A minibinder against a Flavobacteriaceae secretion system C-terminal sorting domain-containing protein

Target sequence: MGLDNIYFSVSTLNTEIYNVKKNSILLSPNPSSDFIKISNLTKKEDYKIYNIIGAEIKKGPISNNQKLDISKLSKGIYVIKFENGNALKFIKK

Starting binder, 66 residues: SSEEEEEEERELREMLMITRRTKRYFRRMIRRSDDERAKYYKERLEILEEIEEIILEELEEVEAQQ

Predicted complex (target, then binder):
């Protein structure tokens, strides 16, 4: 949902201004080997990780800046999706 | 180095082929399935469409580096 929304300057009078839509939930490192860390999460969210055949291979809750262990995943490309509809890609090496 | 980029490109192309083959399989299964199973395959197909876009973007980046 709407992860490509253009941010705009709105009037400074409500919390939506401070919630300038950052399509910038961030994943680091990428490529990664042992863990990924998700930054700029505004609240604890449930995630799901999918492999290149669309199979869900891992899920759980995640908090801002929490390291998520991916050391047991096979090398490849993955997508992590969150409750809010945002998705990020990462490369496991 | 360029050897690493060539290997990455080959891996990405292999992943793309696997993803596309899997999408074709899911489309076929949707046609052959009752409503509940078709819903399952449709959900997976949507995820594969996102994955394919990501692979294509990565391929463009690797090719632009060459």
């Amino acid at each position: 949902m709407g992860l490509d929304n253009i941010y705009f300057s709105v009037s400074t009078l409500n919390t939506e201004i401070y919630n300038v839509k950052k399509n910038s939930i961030l994943l680091s490192p990428n490529p990664s080997s042992d863990f990924i860390k998700i930054s700029n999460l505004t609240k604890k969210e449930d995630y799901k990780i999918y492999n290149i055949i669309g199979a869900e291979i891992k899920k759980g809750p995640i908090s801002n800046n929490q390291k998520l262990d991916i050391s047991k995943l096979s090398k490849g490309i993955y997508v992590i999706k969150f409750e809010n509809g945002n998705a990020l890609k990462f490369i496991k090496k | 180095s360029s050897e690493e980029e060539e290997e990455e490109e080959r891996e990405l192309r292999e992943m793309l082929m696997i993803t596309r083959r899997t999408k074709r399989y899911f489309r076929r299964m949707i046609r052959r399935s009752d409503d509940e199973r078709a819903k399952y395959y449709k959900e997976r197909l949507e995820i594969l469409e996102e994955i394919e876009e990501i692979i294509l973007e990565e391929l463009e980046e690797v090719e632009a580096q060459q």

The site on the target combines a loop, I52 to E56, with strand residues that include Y50, I77, V79 and I91, and three lysines, K75, K81 and K89. From the binder's first helix, M15, I18 and T22 rest against the loop isoleucines, T19 hydrogen-bonds to the loop backbone and E11 pairs with target K75. The second helix adds backbone hydrogen bonds from R44, packing from I47, L48, I51 and I54, and salt bridges from E50 and E58.

All structures and outcomes here are a model's predictions and have not been checked by experiment. Each variant makes substitutions in the parent sequence, the best binder up to that point, and is compared with it.

R32→L/I51→A ranks lower than the starting design. Binder R32 has no lasting contact with the target, whereas I51 sits against target I52 and V79. The model cannot place the variant reliably, so lost hydrophobic packing is only a possible explanation, and the two substitutions cannot be separated.

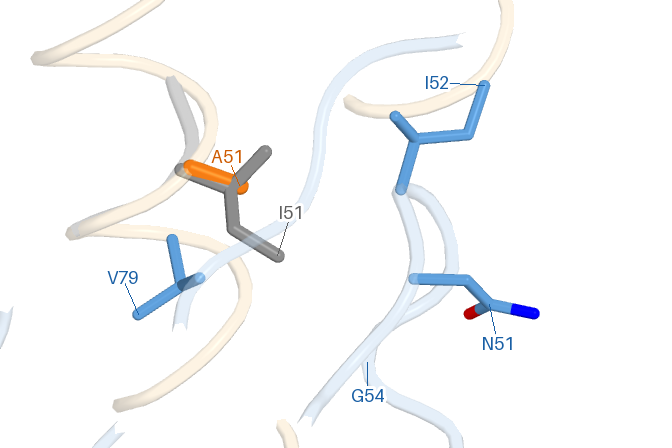
I51→A laid onto the parent's pose, with the old side chain in gray, the new one in orange and target N51, I52, G54 and V79 in blue. Each close-up shows one of several predicted models, with close polar atoms joined by dashes; a bond that most other predictions lack is treated as absent in the text.

E58→Q ranks about level with the parent sequence and is not kept. The neutral glutamine gives up a salt bridge to target K89 and lies against target I91. Binder E53 takes over the pairing with K89, which may explain why the charge is not missed.

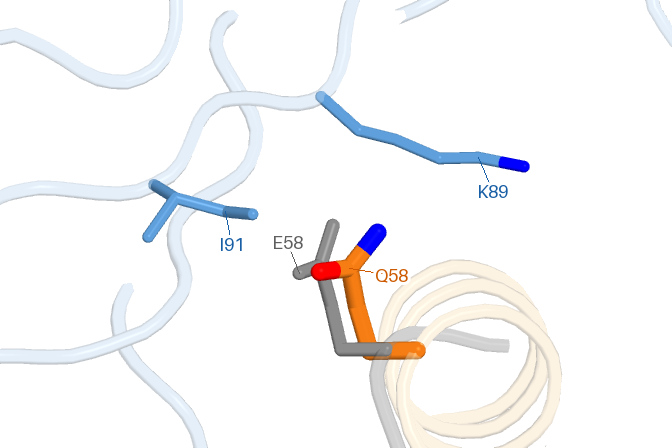
E58→Q with target K89 and I91.

With F26→Y/R44→K, predicted binding is essentially unchanged, and the parent sequence stays. Binder F26 only grazes target I53, while tyrosine, with its added hydroxyl, hydrogen-bonds to that residue's backbone. At binder position 44, arginine bonds to the backbone of target I53 and G54, but lysine holds only G54. The gain and loss may offset each other.

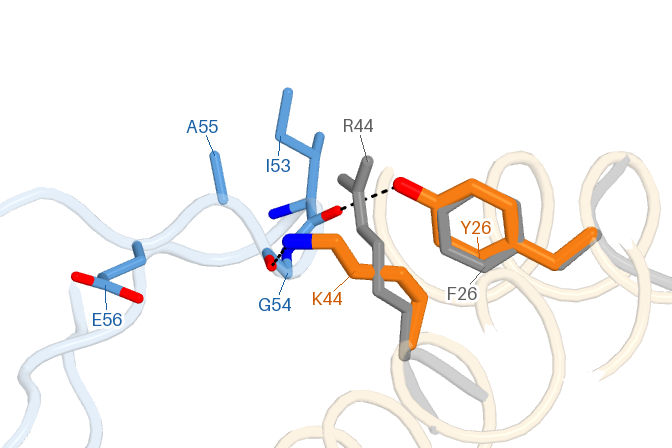
F26→Y/R44→K with target I53 to E56, the old binder laid onto the new pose.

L48→T makes no real difference to the ranking and is set aside. Binder L48 packs against target I53 and G54, whereas the shorter threonine just brushes the loop. The hydrogen bond from binder T19 to target I52 also disappears. The contacts do not explain why these losses are tolerated.

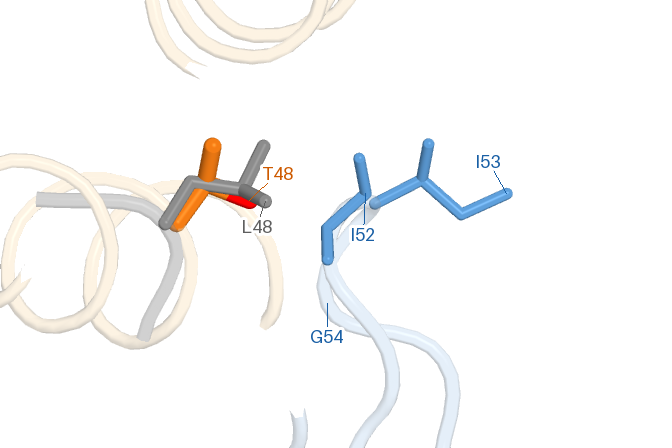
L48→T with target I52, I53 and G54.

R44→K/I47→F is far less likely to bind, by the model, which finds no dependable placement for it. In the parent sequence, I47 lies against target Y50. Since K44 is tolerated alongside Y26, suspicion falls on the phenylalanine, whose rigid ring may not fit the space isoleucine occupies.

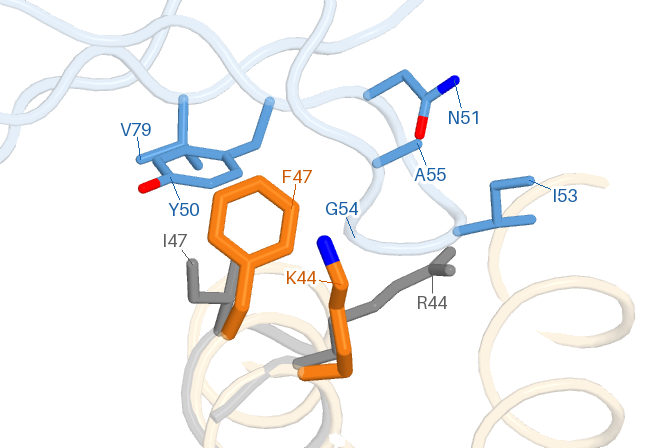
R44→K/I47→F laid onto the parent's pose, with target Y50, I53, G54 and V79.

E11→D/I51→A is expected to be a weaker binder. Its position on the target is uncertain, so new contacts cannot be read. The shorter aspartate may struggle to reach target K75, and alanine offers less surface to target I52 and V79; either could contribute.

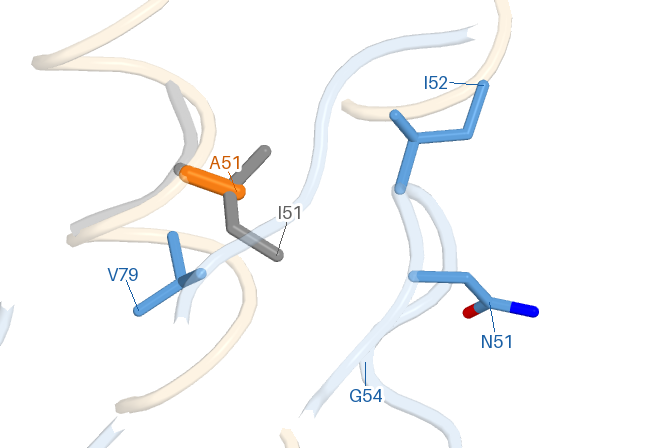
I51→A laid onto the parent's pose, with target N51, I52, G54 and V79.

T22→A/L48→T ranks higher and becomes the parent sequence. Both smaller side chains still pack against target I53, and target G54, formerly covered by binder L48, now meets binder R44 and I47. Less bulk may let the loop settle against the helices. L48→T alone is neutral, so the gain appears to need A22, by itself or in combination.

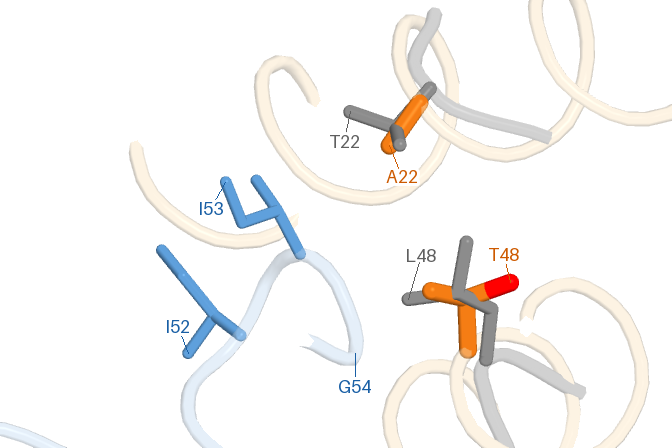
T22→A/L48→T with target I52, I53 and G54, the old binder laid onto the new pose.

E11→Q/E61→P ranks below this new parent sequence. Glutamine at binder position 11 loses the salt bridge to target K75. Position 61 has no stable target contact before or after, but proline lacks a backbone amide hydrogen and could fray the helix end. Both are plausible costs.

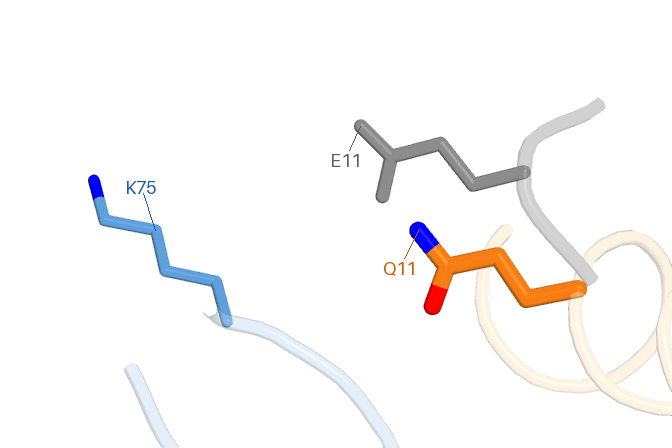
E11→Q with target K75.

E60→Q leaves the ranking much as it is and is not carried forward. Neither side chain engages the target consistently, so this charge seems to matter little.

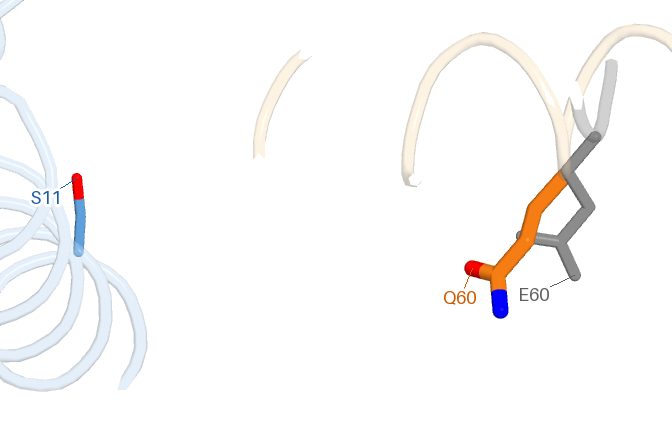
E60→Q with target S11.

I54→E is expected to bind about as well as the parent sequence, which is retained. Glutamate keeps the packing against target K89 and also reaches target I77, presumably through its methylene groups. The salt bridge to K89 passes from binder E58 to E53, suggesting a roughly even exchange.

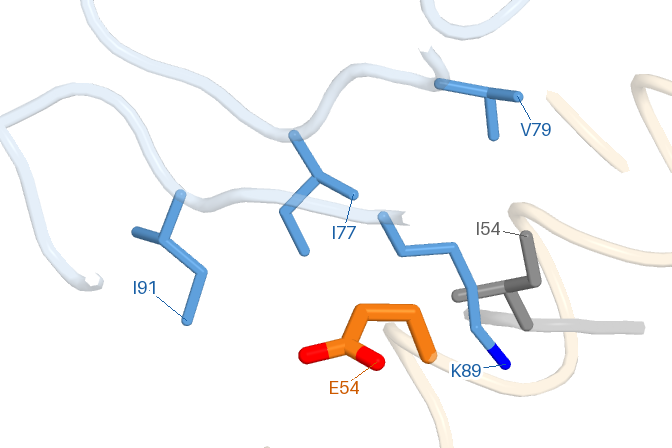
I54→E with target I77, V79, K89 and I91.

For A22→I/E53→W, the model predicts a much weaker binder and cannot settle on a pose. Binder A22 sits directly against target I53, where a larger, branched side chain could crowd the loop. Binder E53 has no persistent contact in the parent sequence, though a cost from the bulky tryptophan cannot be excluded.

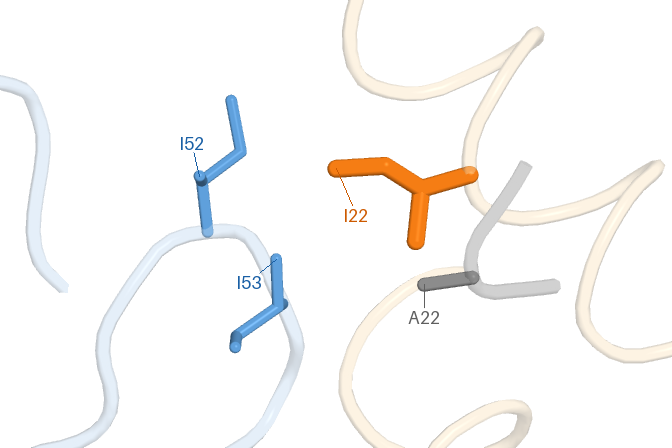
A22→I with target I52 and I53.

L12→E/E57→D is less likely to bind, by the model. The light touches of binder L12 on target I77 and of binder E57 on target K89 are lost, and the binder shifts on the site. Placing a charge near hydrophobic I77 is one possible cause.

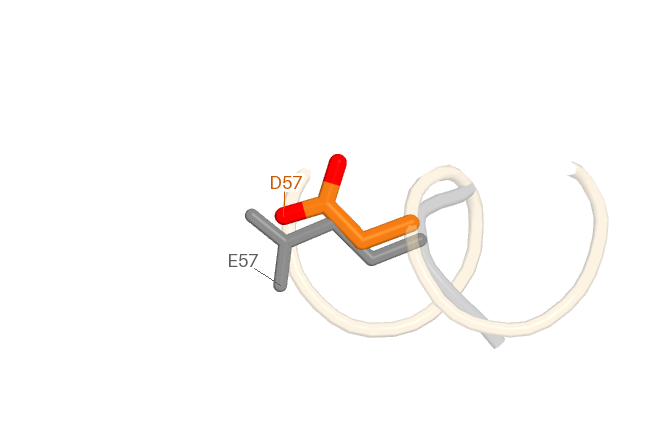
E57→D, with the old binder laid onto the new pose and no target residue near enough to draw.

I54→K/E57→D ranks on a par with the parent sequence and is dropped. The long lysine lies across target I77, K89 and I91, while D57 makes no regular contact. The added packing may be offset by loss of the salt bridge from binder E50 to target K81. Tolerance of D57 here points toward L12→E as the trouble in the previous variant.

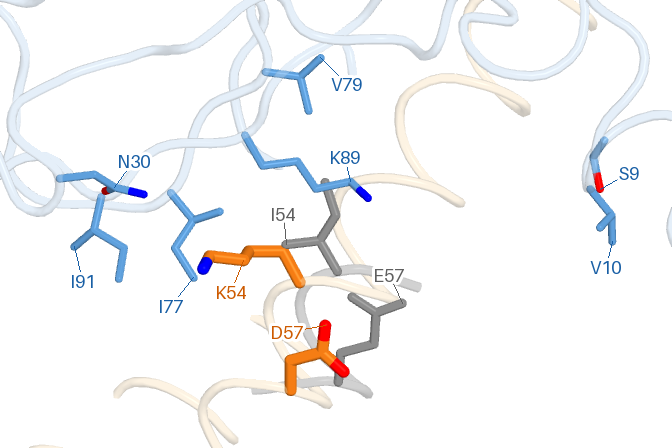
I54→K/E57→D with target residues including I77, V79, K89 and I91.

A22→V/E53→S ranks far lower. Valine still touches target I53, but binder I18 and T19 lose, respectively, their packing and hydrogen bond with target I52. Binder position 53 has no steady partner in either form. Together with the isoleucine variant, this suggests that branched bulk at position 22 pushes the first helix off the loop.

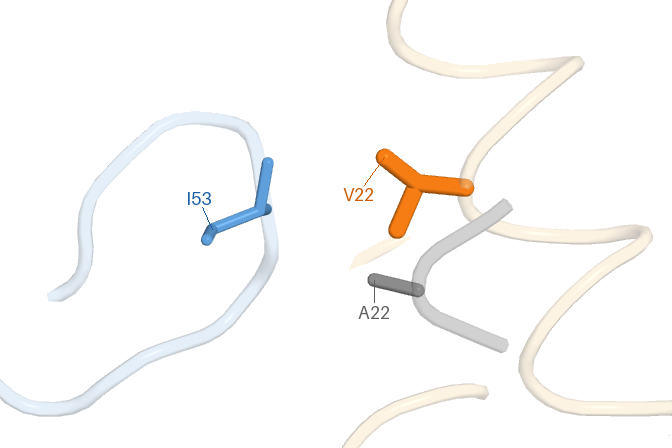
A22→V with target I53.

F26→Y/E53→L has little effect on predicted binding and is not adopted. Tyrosine again hydrogen-bonds to the backbone of target I53, but binder R44 loses its own bond there, so one donor seems to replace another. Binder L53 stays clear of the target. That E53 can be replaced here further implicates position 22 in the large drops with valine and isoleucine.

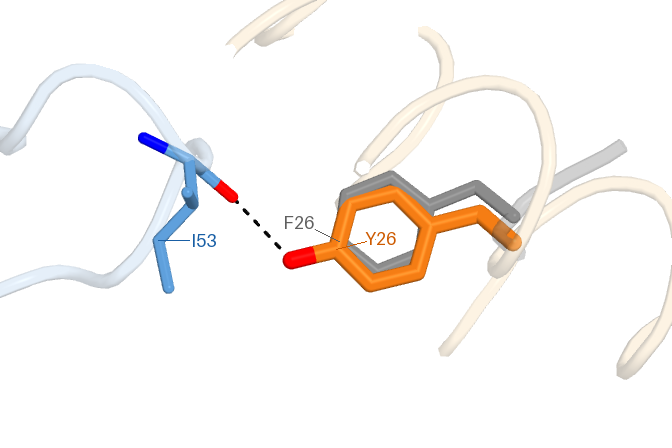
F26→Y with target I53.

T19→N/I51→A is expected to be a stronger binder, and both substitutions are carried forward. Asparagine preserves the hydrogen bond to the backbone of target I52. Alanine still meets I52 but leaves target V79, while binder I54 gains contact with target I77. I51→A also occurs in two lower-ranked variants, so its effect may depend on its company, here N19, A22 and T48. Neither substitution can take sole credit.

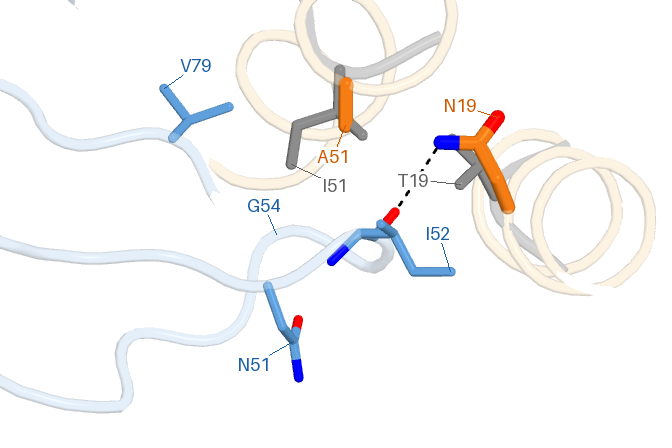
T19→N/I51→A with target N51, I52, G54 and V79.

I54→L raises the ranking again and joins the parent sequence. Isoleucine touches target I77 and K89; leucine keeps both and extends to F90 and I91. Binder E50 also gains packing on target V79 and a salt bridge to K89. The two side chains are the same size, so the benefit probably comes from shape, with leucine branching farther from the helix.

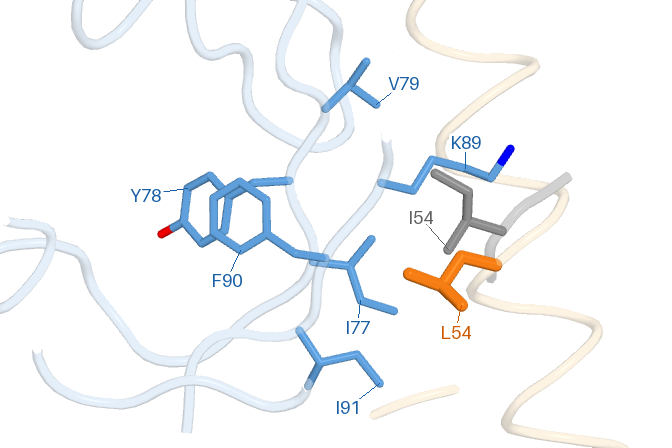
I54→L with target I77, V79, K89, F90 and I91.

By the model, F26→L/E53→I is less likely to bind. In the current parent sequence, F26 rests on target I53 and E53 pairs with target K89. Leucine hardly reaches the loop, isoleucine cannot form the salt bridge, and binder E50 loses its bridge to K89 too. The missing ring or the missing charge could each be responsible.

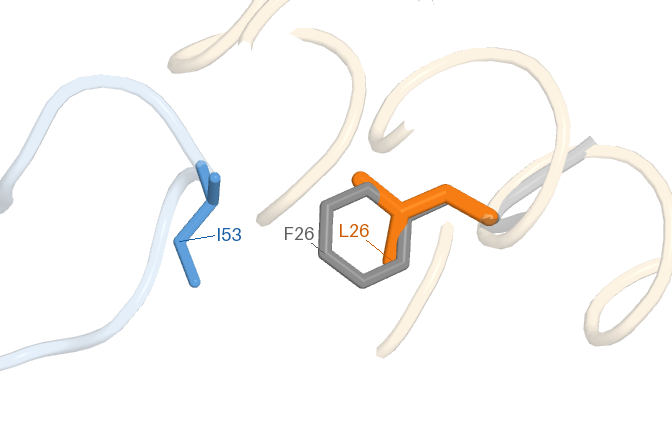
F26→L with target I53, the old binder laid onto the new pose.

R44→K/E49→G ranks higher and is kept. Lysine gives up arginine's hydrogen bond to target I53, but retains the one to G54 and packs against that glycine. Binder E43 gains a salt bridge to target K81, while position 49 remains without a stable contact. Because K44 brings no gain in its earlier pairings, the benefit may depend on G49 or on the intervening substitutions.

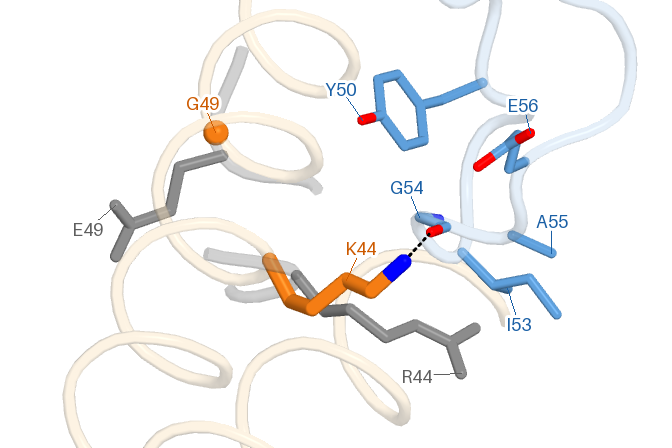
R44→K/E49→G with target Y50 and I53 to E56.

The best design overall carries T19→N/T22→A/R44→K/L48→T/E49→G/I51→A/I54→L. It ranks far above the start, and the model is confident in its interface.

Final sequence: SSEEEEEEERELREMLMINRRAKRYFRRMIRRSDDERAKYYKEKLEITGEAEELILEELEEVEAQQ

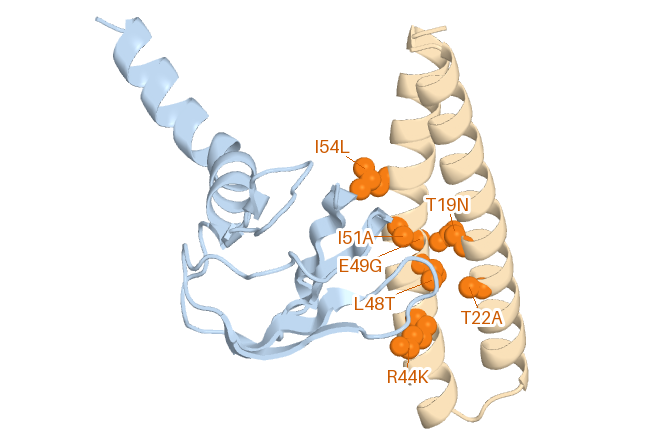
The whole final complex, with the target in pale blue, the binder in pale orange and side chains that differ from the start as orange spheres.

The predictions favor a binder that fits closely around target I52, I53 and G54. Small side chains suit binder position 22 and, in combination with the other substitutions, positions 48 and 51. Around them, M15, I18 and an aromatic ring at 26 cover the loop isoleucines, while hydrogen-bond donors at 19 and 44 hold the loop backbone. Over the target's strands, the model prefers aliphatic packing: binder I47 on Y50 and V79, and binder L54 across I77 and K89 to I91. Binder glutamates meet the target's lysines, with E11 at K75, E43 and E46 at K81, and E50 and E53 at K89.

The main things to avoid, all inferred from paired substitutions, are valine or isoleucine at binder position 22 and phenylalanine at 47. Shortening or neutralizing E11, placing an acid at 12, removing the ring at 26 and putting proline at 61 also accompany weaker predicted binding.